The target is an ArpU family transcriptional regulator from an unclassified Lactobacillus, possibly a single domain of it.

Target sequence: MINGEVENTELDNVKTAKNVRIFLKNVFPDYLIEAGYHRTDIKANKINQNGIVSHKNAAPDGRMKHIYTMQNKCKAVYQAIAGLPDSSKKPFKRILTGVYLEELEDWKVANKLGYCRSRYWELKQQACCQFARSLIFQKTMYDVEIPDLQVFKCESNK

Starting minibinder sequence: MKDDEEQKKEFEKLLKELREAYFKLIKTGDDDEELRKKIFKDIQRAADILLEMKYRDPEEYEELKEIAKKTAKEIRKEYKEYKKEKKGE

Predicted starting complex, target first:
């Protein structure tokens, strides 16, 4: 029992995972477009390899600054996926990579992993929640504003 | 107060560990599951500290962000240098 601890830090896994799925499906593609990327660029690790466009050290106009910001948002998202567990029991990186970077259907990813439908969905929910948490760190490392996707349970919400 | 100072020190330690772990992972490939587990654990704790500090002490939070940005630049620089040496023909 620790004074000053967050009173209720229990994550709402269902709502958090829903926010993550909406973000990766609907918001992240906009980041890719505005950054001038395709999903294959992330798969090929081009974003990590290029470094930030700051090597062009000219004072960028507003459009170039926006492009740089969107590129960094893409890097933060990619790193939040890439840093997830990737073991046979917790294949979180493989799940999110397959579905949201390679655009495979969930049933194909589940089949490749050898999991039944219900177990795959449980693992995907866990992967989404861990992604949301890791994204907090990665967006800070890349100095970008990305929505906080975590939803916490409220004590008064009974 | 003391909690902020302790969390800042812990955050700095986590970033140092993450920098070393990421560099080691680059050199040895992505197959080191124990190293990956350590990186994941450290990232989770660092994320918690950032979230708590953003809420409690915005000035200290900005300092933590600056430390993180510096560490991120160092990691990227080390990666570029490693790739040049590997291609160093």
């Amino acid at each position: 029992m620790i004074n000053g601890e967050v009173e209720n830090t229990e994550l709402d896994n269902v709502k958090t995972a829903k926010n993550v799925r909406i973000f990766l499906k609907n918001v992240f593609p906009d980041y890719l477009i505005e950054a001038g990327y395709h999903r294959t660029d992330i798969k090929a690790n081009k974003i990590n390899q290029n470094g930030i466009v700051s090597h062009k050290n000219a004072a960028p106009d507003g459009r170039m600054k926006h492009i740089y910001t969107m590129q960094n948002k893409c890097k933060a998202v990619y790193q939040a996926i890439a840093g997830l567990p990737d073991s046979s029991k917790k294949p979180f990186k493989r799940i999110l990579t397959g579905v949201y970077l390679e655009e495979l259907e969930d049933w194909k990813v589940a089949n490749k992993l050898g999991y039944c439908r219900s177990r795959y969905w449980e693992l995907k929910q866990q992967a989404c929640c861990q992604f949301a948490r890791s994204l907090i760190f990665q967006k800070t490392m890349y100095d970008v504003e990305i929505p906080d996707l975590q939803v916490f349970k409220c004590e008064s919400n009974k | 107060m003391k909690d902020d100072e302790e969390q800042k020190k812990e955050f700095e330690k986590l970033l140092k560990e993450l920098r070393e772990a990421y560099f080691k992972l680059i050199k040895t490939g992505d197959d080191d599951e124990e190293l990956r587990k350590k990186i994941f654990k450290d990232i989770q704790r660092a994320a918690d500290i950032l979230l708590e500090m953003k809420y409690r002490d915005p000035e200290e939070y900005e300092e933590l962000k600056e430390i993180a940005k510096k560490t991120a630049k160092e990691i990227r620089k080390e990666y570029k240098e490693y790739k040049k040496e590997k291609k160093g023909e």

Every structure and outcome here is a computed prediction, not a lab measurement.

## Mutant 1: A47Q, D48N, K80M

Together, A47Q, D48N and K80M push predicted binding sharply downward. In the parent's helix 2, Ala47 rests against target Arg133 and Ile136, and Asp48 forms a salt bridge with Arg133. Lys80, in helix 3, has no steady partner. The mutant cannot be placed reliably on the target. Crowding by glutamine and loss of the aspartate's charge are both plausible causes.

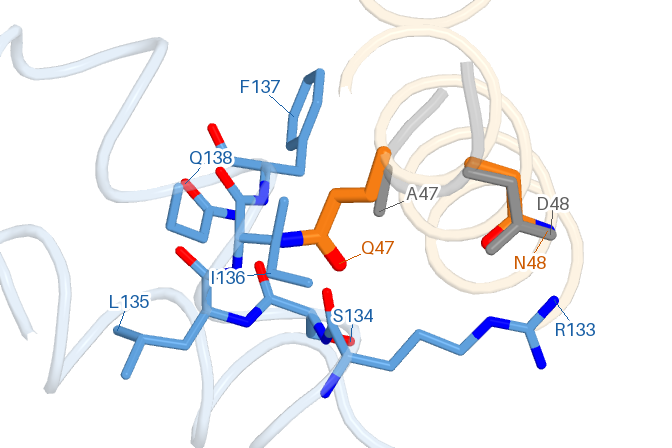
A47Q and D48N laid onto the parent's pose near target Arg133 and Ile136, with old side chains gray, new ones orange and target residues blue. These views use one predicted model apiece and draw its polar contacts as dashes; some don't hold up in repeat predictions, and the text doesn't count them.

## Mutant 2: K69R

For the K69R mutant, the modelled interface binds worse. Binder Lys69, in helix 3, forms a salt bridge with target Asp143, while the arginine version has no dependable pose. The positive charge is retained, so side-chain shape may matter too.

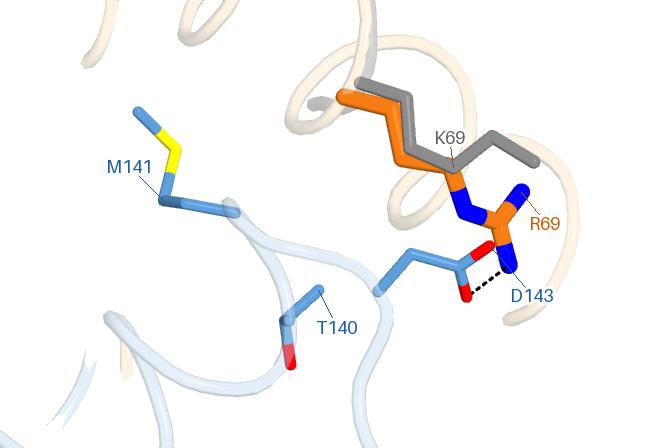
K69R with target Thr140, Met141 and Asp143.

## Mutant 3: A72V

Expected binding, given A72V, drops. The parent's Ala72, in helix 3, lies against target Met141, and with valine the binder's placement becomes uncertain. Valine branches right beside the backbone, which may fit poorly here and is less favorable in a helix.

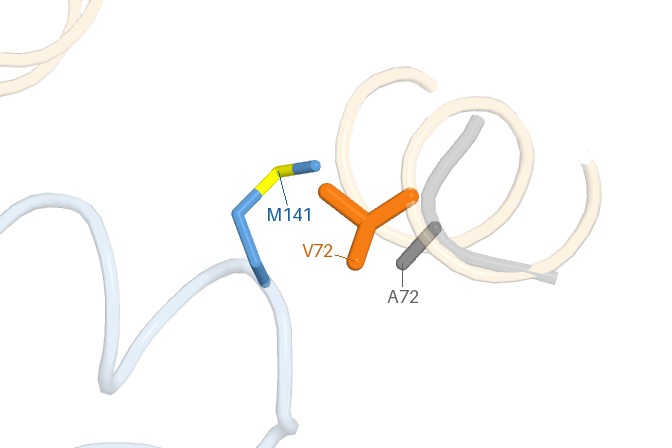
A72V laid onto the parent's pose beside target Met141.

## Mutant 4: L51I, Y61N, K69Y

The mutant carrying L51I, Y61N and K69Y shows a large loss of predicted affinity. In the parent, Leu51 of helix 2 touches target Ile136 and Phe152, Lys69 pairs with Asp143, and Tyr61 of helix 3 makes no lasting target contact. No trustworthy pose emerges for the mutant. Tyrosine cannot replace the lysine's salt bridge, though either of the other mutations could also contribute.

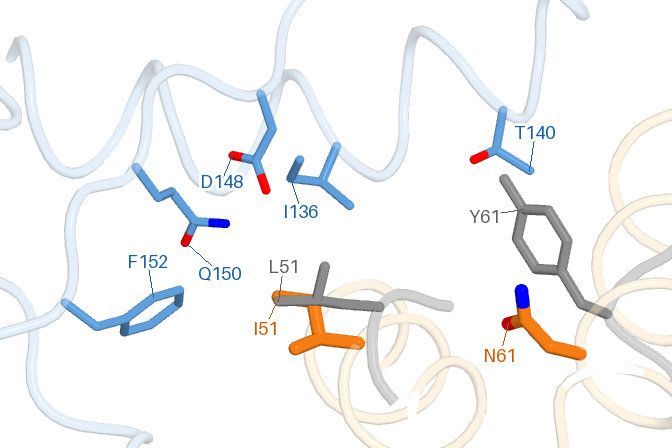
L51I and Y61N with target Ile136, Thr140 and Phe152.

## Mutant 5: L18A

Checked in silico, L18A looks like a major downgrade. Leu18, in helix 1, is one of several nonpolar binder residues gathered around target Phe137. With alanine, the model finds no convincing arrangement of the complex. The shorter side chain probably leaves a gap beside the ring and may loosen the binder's own core.

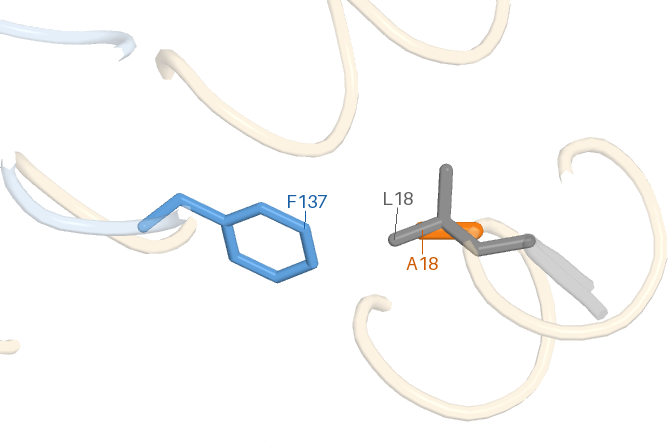
L18A with target Phe137.

## Mutant 6: L15Y, E33Y, A46D

The call for L15Y, E33Y and A46D is that predicted binding is far down. The parent's Leu15 (helix 1) and Ala46 (helix 2) both meet target Phe137, while Glu33 (helix 2) has no consistent contact. The mutant's pose is unresolved. A bulky tyrosine and a charged aspartate both seem ill suited to this nonpolar cluster, but their effects cannot be separated.

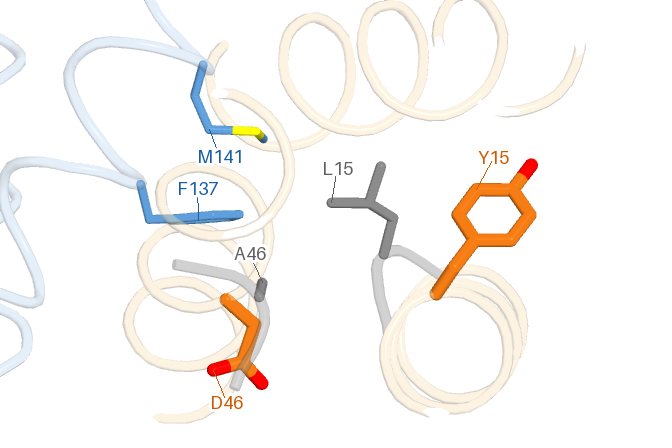
L15Y and A46D laid onto the parent's pose near target Phe137 and Met141.

## Mutant 7: Y22F, F40L, T71L

As a set, Y22F, F40L and T71L push computed binding steeply downward. Binder Phe40, in helix 2, lies across target Leu84, Pro85 and Gln130. Tyr22 in helix 1 only grazes Gln138, and Thr71 in helix 3 has no regular partner. The mutant does not dock convincingly. Losing the Phe40 ring is a reasonable suspect, since it is the best-connected of these side chains.

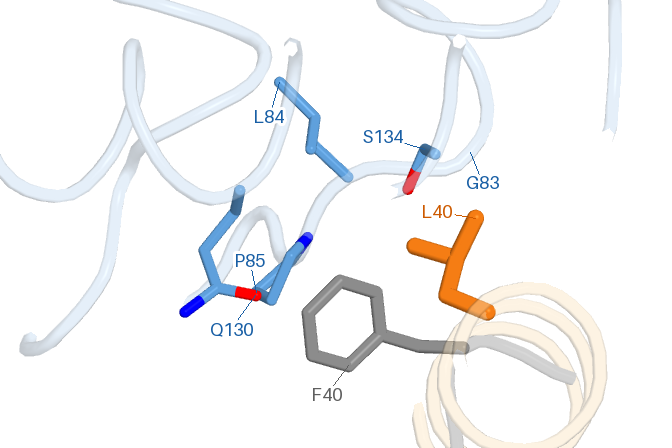
F40L laid onto the parent's pose near target Leu84, Pro85 and Gln130.

## Mutant 8: Q44S

For the Q44S mutant, the interface is predicted to bind better. The parent's Gln44, in helix 2, hydrogen-bonds to target Gln130 and leans on Arg133. Serine gives up the hydrogen bond but stays against Arg133. Elsewhere, binder Tyr22 gains a hydrogen bond to target Gln138, and binder Glu33 comes to rest on Ser87. The smaller side chain may let the binder settle more closely. This mutant becomes the parent.

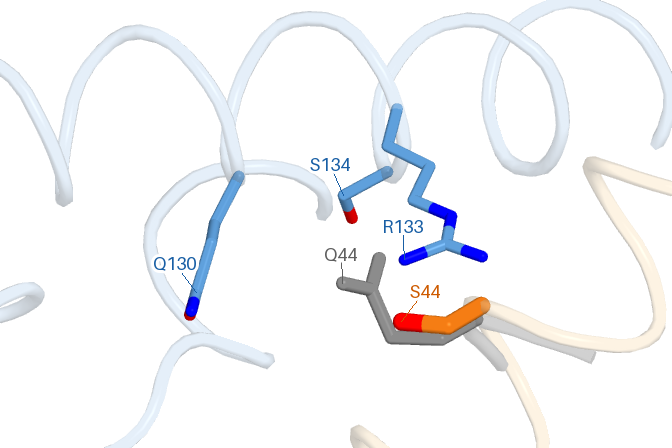
Q44S with target Gln130, Arg133 and Ser134.

## Mutant 9: L51R

Modelled binding, given L51R, rises. Binder Leu51 sits against target Phe152 in the current parent, and arginine keeps that contact, as its long stem and flat tip suit an aromatic neighbor. Meanwhile, the salt bridge from binder Lys54 to target Asp148 disappears, so the contacts do not explain the gain. L51R is carried forward alongside Q44S.

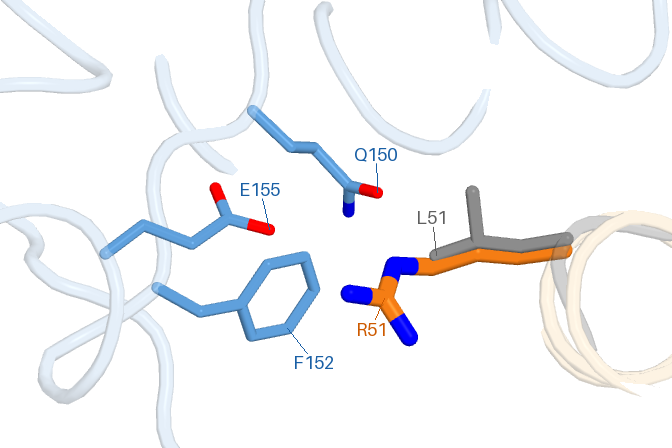
L51R with target Gln150, Phe152 and Glu155.

## Mutant 10: A68L

A68L brings a large loss of predicted affinity. Binder Ala68, in helix 3, only brushes target Thr140 and Met141, and the leucine mutant has no reliable pose. A light contact need not mean spare room: leucine probably pushes helix 3 away from the target.

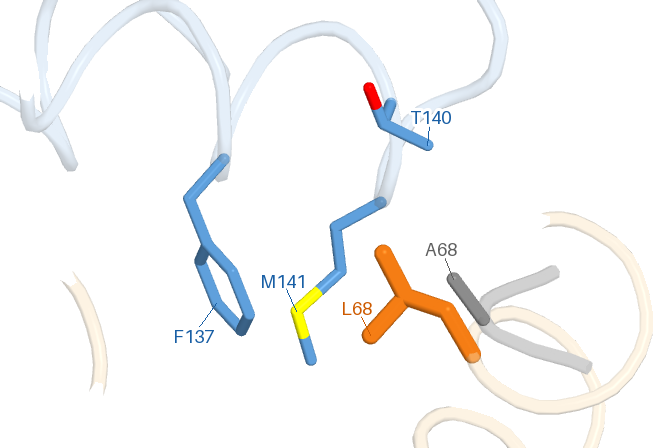
A68L with target Phe137, Thr140 and Met141.

## Mutant 11: K65S

In silico, K65S looks like a severe downgrade. The parent's Lys65, in helix 3, lies against target Thr140, which serine hardly reaches. This suggests that the position needs length, and perhaps a positive charge near the target's acidic loop containing Asp143 and Glu145.

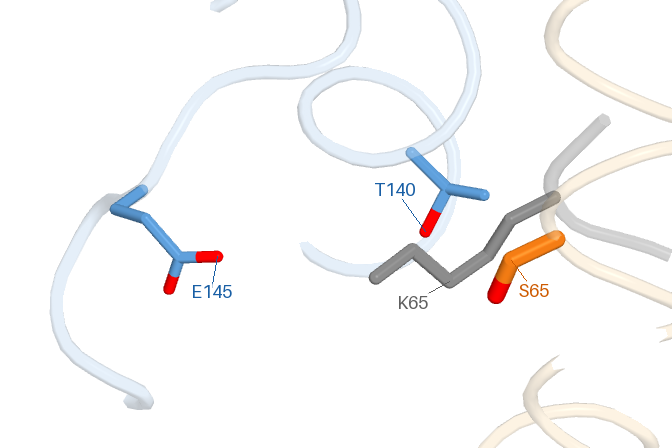
K65S with target Thr140 and Glu145.

## Mutant 12: R76K

The call for R76K is that predicted binding is essentially flat. Binder Arg76, in helix 3, hydrogen-bonds to the backbone of target Met141 and touches Tyr142. Lysine loses these contacts and sits near the like charge of target Lys75. That this costs so little suggests the arginine's contacts are dispensable. The parent stays, with Arg76.

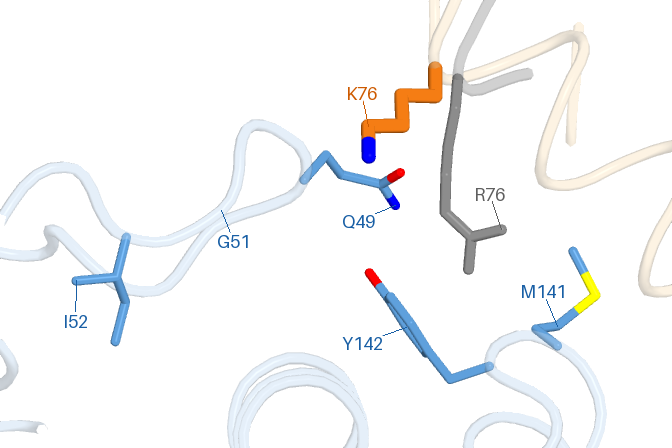
R76K with target Gln49, Met141 and Tyr142.

## Mutant 13: F40L

By itself, F40L pushes expected binding far downward. The parent's Phe40 covers target Leu84, Pro85 and Gln130, whereas leucine leaves the complex without a credible pose. The mutation is thus damaging without its companions from mutant 7. Leucine is also hydrophobic, so this patch appears to need the ring's broad, flat surface.

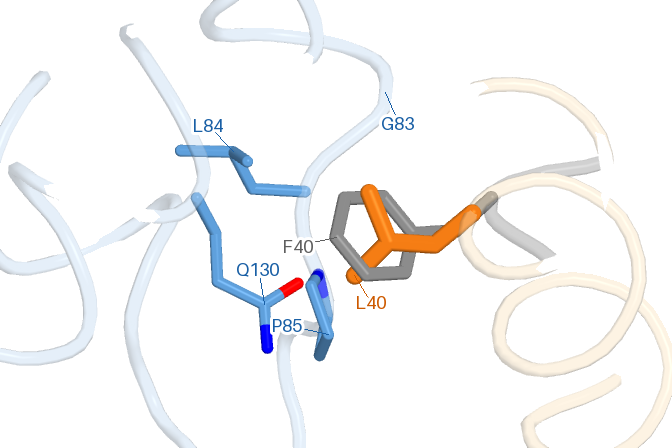
F40L with target Gly83, Leu84, Pro85 and Gln130.

## Mutant 14: R36Y, F40Y, K65L

For the mutant with R36Y, F40Y and K65L, the computed interface binds much worse. Binder Arg36, in helix 2, hydrogen-bonds to the backbone of target Ala82, despite the like charge of Lys93 nearby. Phe40 and Lys65 contact the Leu84 patch and Thr140, respectively. The mutant's position is uncertain. A lost backbone bond, an added hydroxyl at position 40 or a shorter, uncharged residue at 65 could each be responsible.

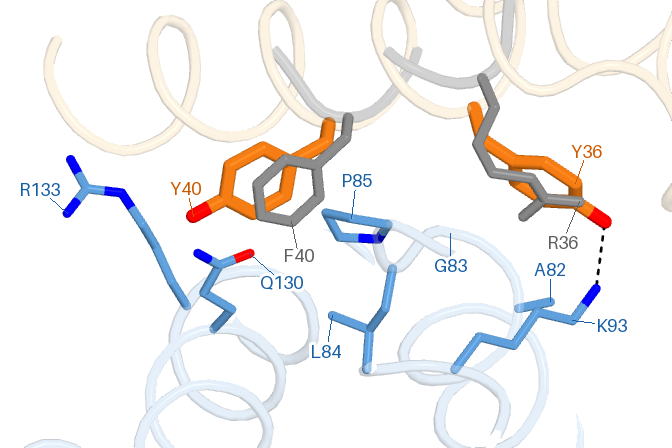
F40Y and R36Y with target Ala82, Leu84, Pro85, Lys93 and Gln130.

## Mutant 15: A46I

Predicted binding, given A46I, drops sharply. Binder Ala46 sits directly against target Phe137, and isoleucine yields no well-defined complex. Aspartate here was also part of a much poorer mutant. Since even a nonpolar replacement fares badly, the likely constraint is space.

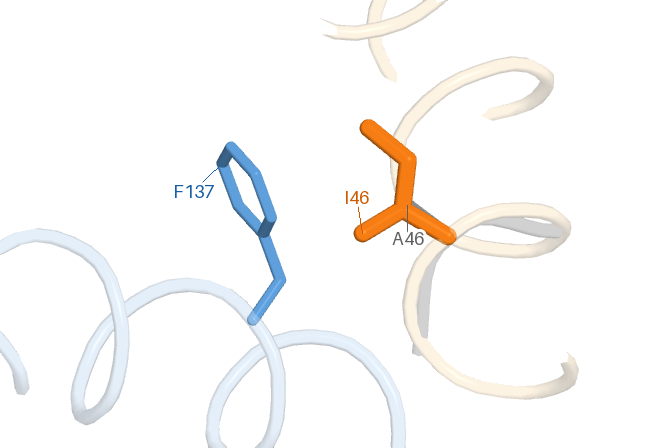
A46I with target Phe137.

## Mutant 16: E52V, K65R, A72R

Combining E52V, K65R and A72R gives a gain in predicted affinity. In helix 2, Glu52 has no steady partner, whereas Val52 touches target Glu7, possibly helped by the removal of a like charge. In helix 3, Arg65 trades the lysine's Thr140 contact for a salt bridge with Asp143. Arg72 keeps the alanine's contact with Met141 and extends to Tyr142. Binder Leu15 also picks up Met141.

No mutation can take sole credit, but position 72 evidently tolerates a long side chain, so valine's trouble in mutant 3 was probably its branching. All three mutations join the parent.

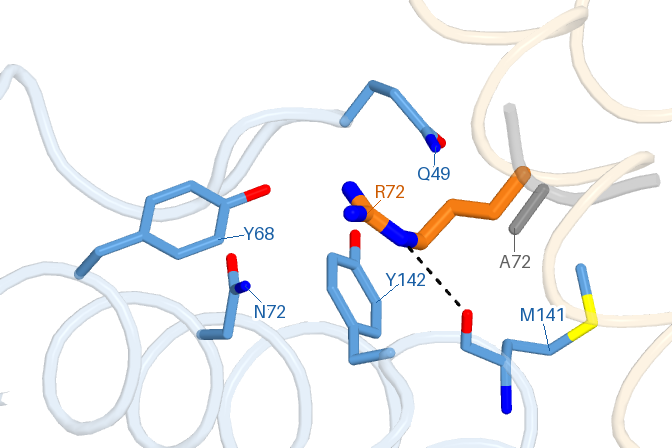
A72R with target Gln49, Met141 and Tyr142.

## Mutant 17: L18I, E33Q, K69S

Checked computationally, the set L18I, E33Q and K69S looks like a downgrade. Binder Ile18 still meets target Phe137. Glu33 only skims target Ser87, and Gln33 is similarly marginal beside Asp86 and Ser87. Ser69 loses the lysine's salt bridge to Asp143 and just grazes that stretch of the target, while binder Leu50 slips off Phe137. The missing salt bridge is a likely contributor, although it is not isolated. The parent stays.

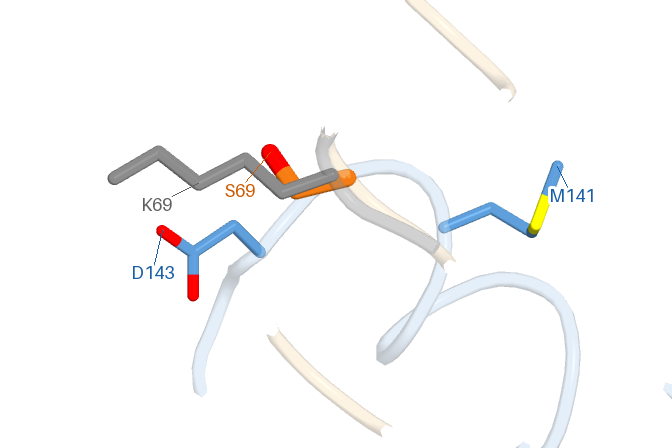
K69S with target Met141 and Asp143.

## What the target wants

The best design is mutant 16, which carries Q44S, L51R, E52V, K65R and A72R. It has a confidently modelled interface and is predicted to bind far better than the starting design.

Final sequence: MKDDEEQKKEFEKLLKELREAYFKLIKTGDDDEELRKKIFKDISRAADILRVMKYRDPEEYEELREIAKKTRKEIRKEYKEYKKEKKGE

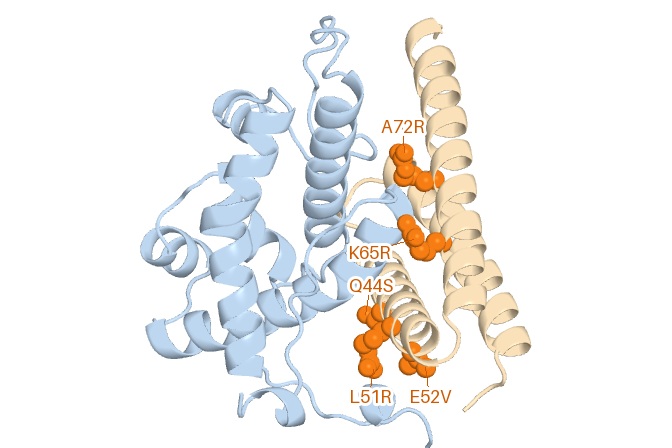
The final complex, with the target pale blue, the binder pale orange and side chains that differ from the start as orange spheres.

The predictions favor a close nonpolar fit around target Phe137, supplied by binder Leu15, Leu18, Ile43, Ala46 and Leu50. Binder Phe40 adds an aromatic face over target Leu84, Pro85 and Gln130. Small residues appear to suit the tight spots: alanine at binder positions 46 and 68, probably also at 47, and serine at 44.

Around this center, the models favor complementary charges, with binder Asp48 facing target Arg133, and binder Arg65 and Lys69 facing Asp143. Long side chains fit at the edges. Binder Arg72 lies along target Met141 and Tyr142, and Arg51 rests on Phe152 and Val6 while hydrogen-bonding to the Val6 backbone. Nearby, binder Val52 meets target Glu7. The support for Val52, Arg65 and Arg72 applies to them as a group, and binder position 76 accepts arginine or lysine about equally.

The predictions argue against adding bulk at binder positions 46 and 68, trimming Leu18 to alanine or Lys65 to serine, placing valine at 72, and replacing Phe40 or Lys69. Even conservative swaps such as F40L and K69R lower predicted binding, so shape appears to matter here alongside charge and hydrophobicity.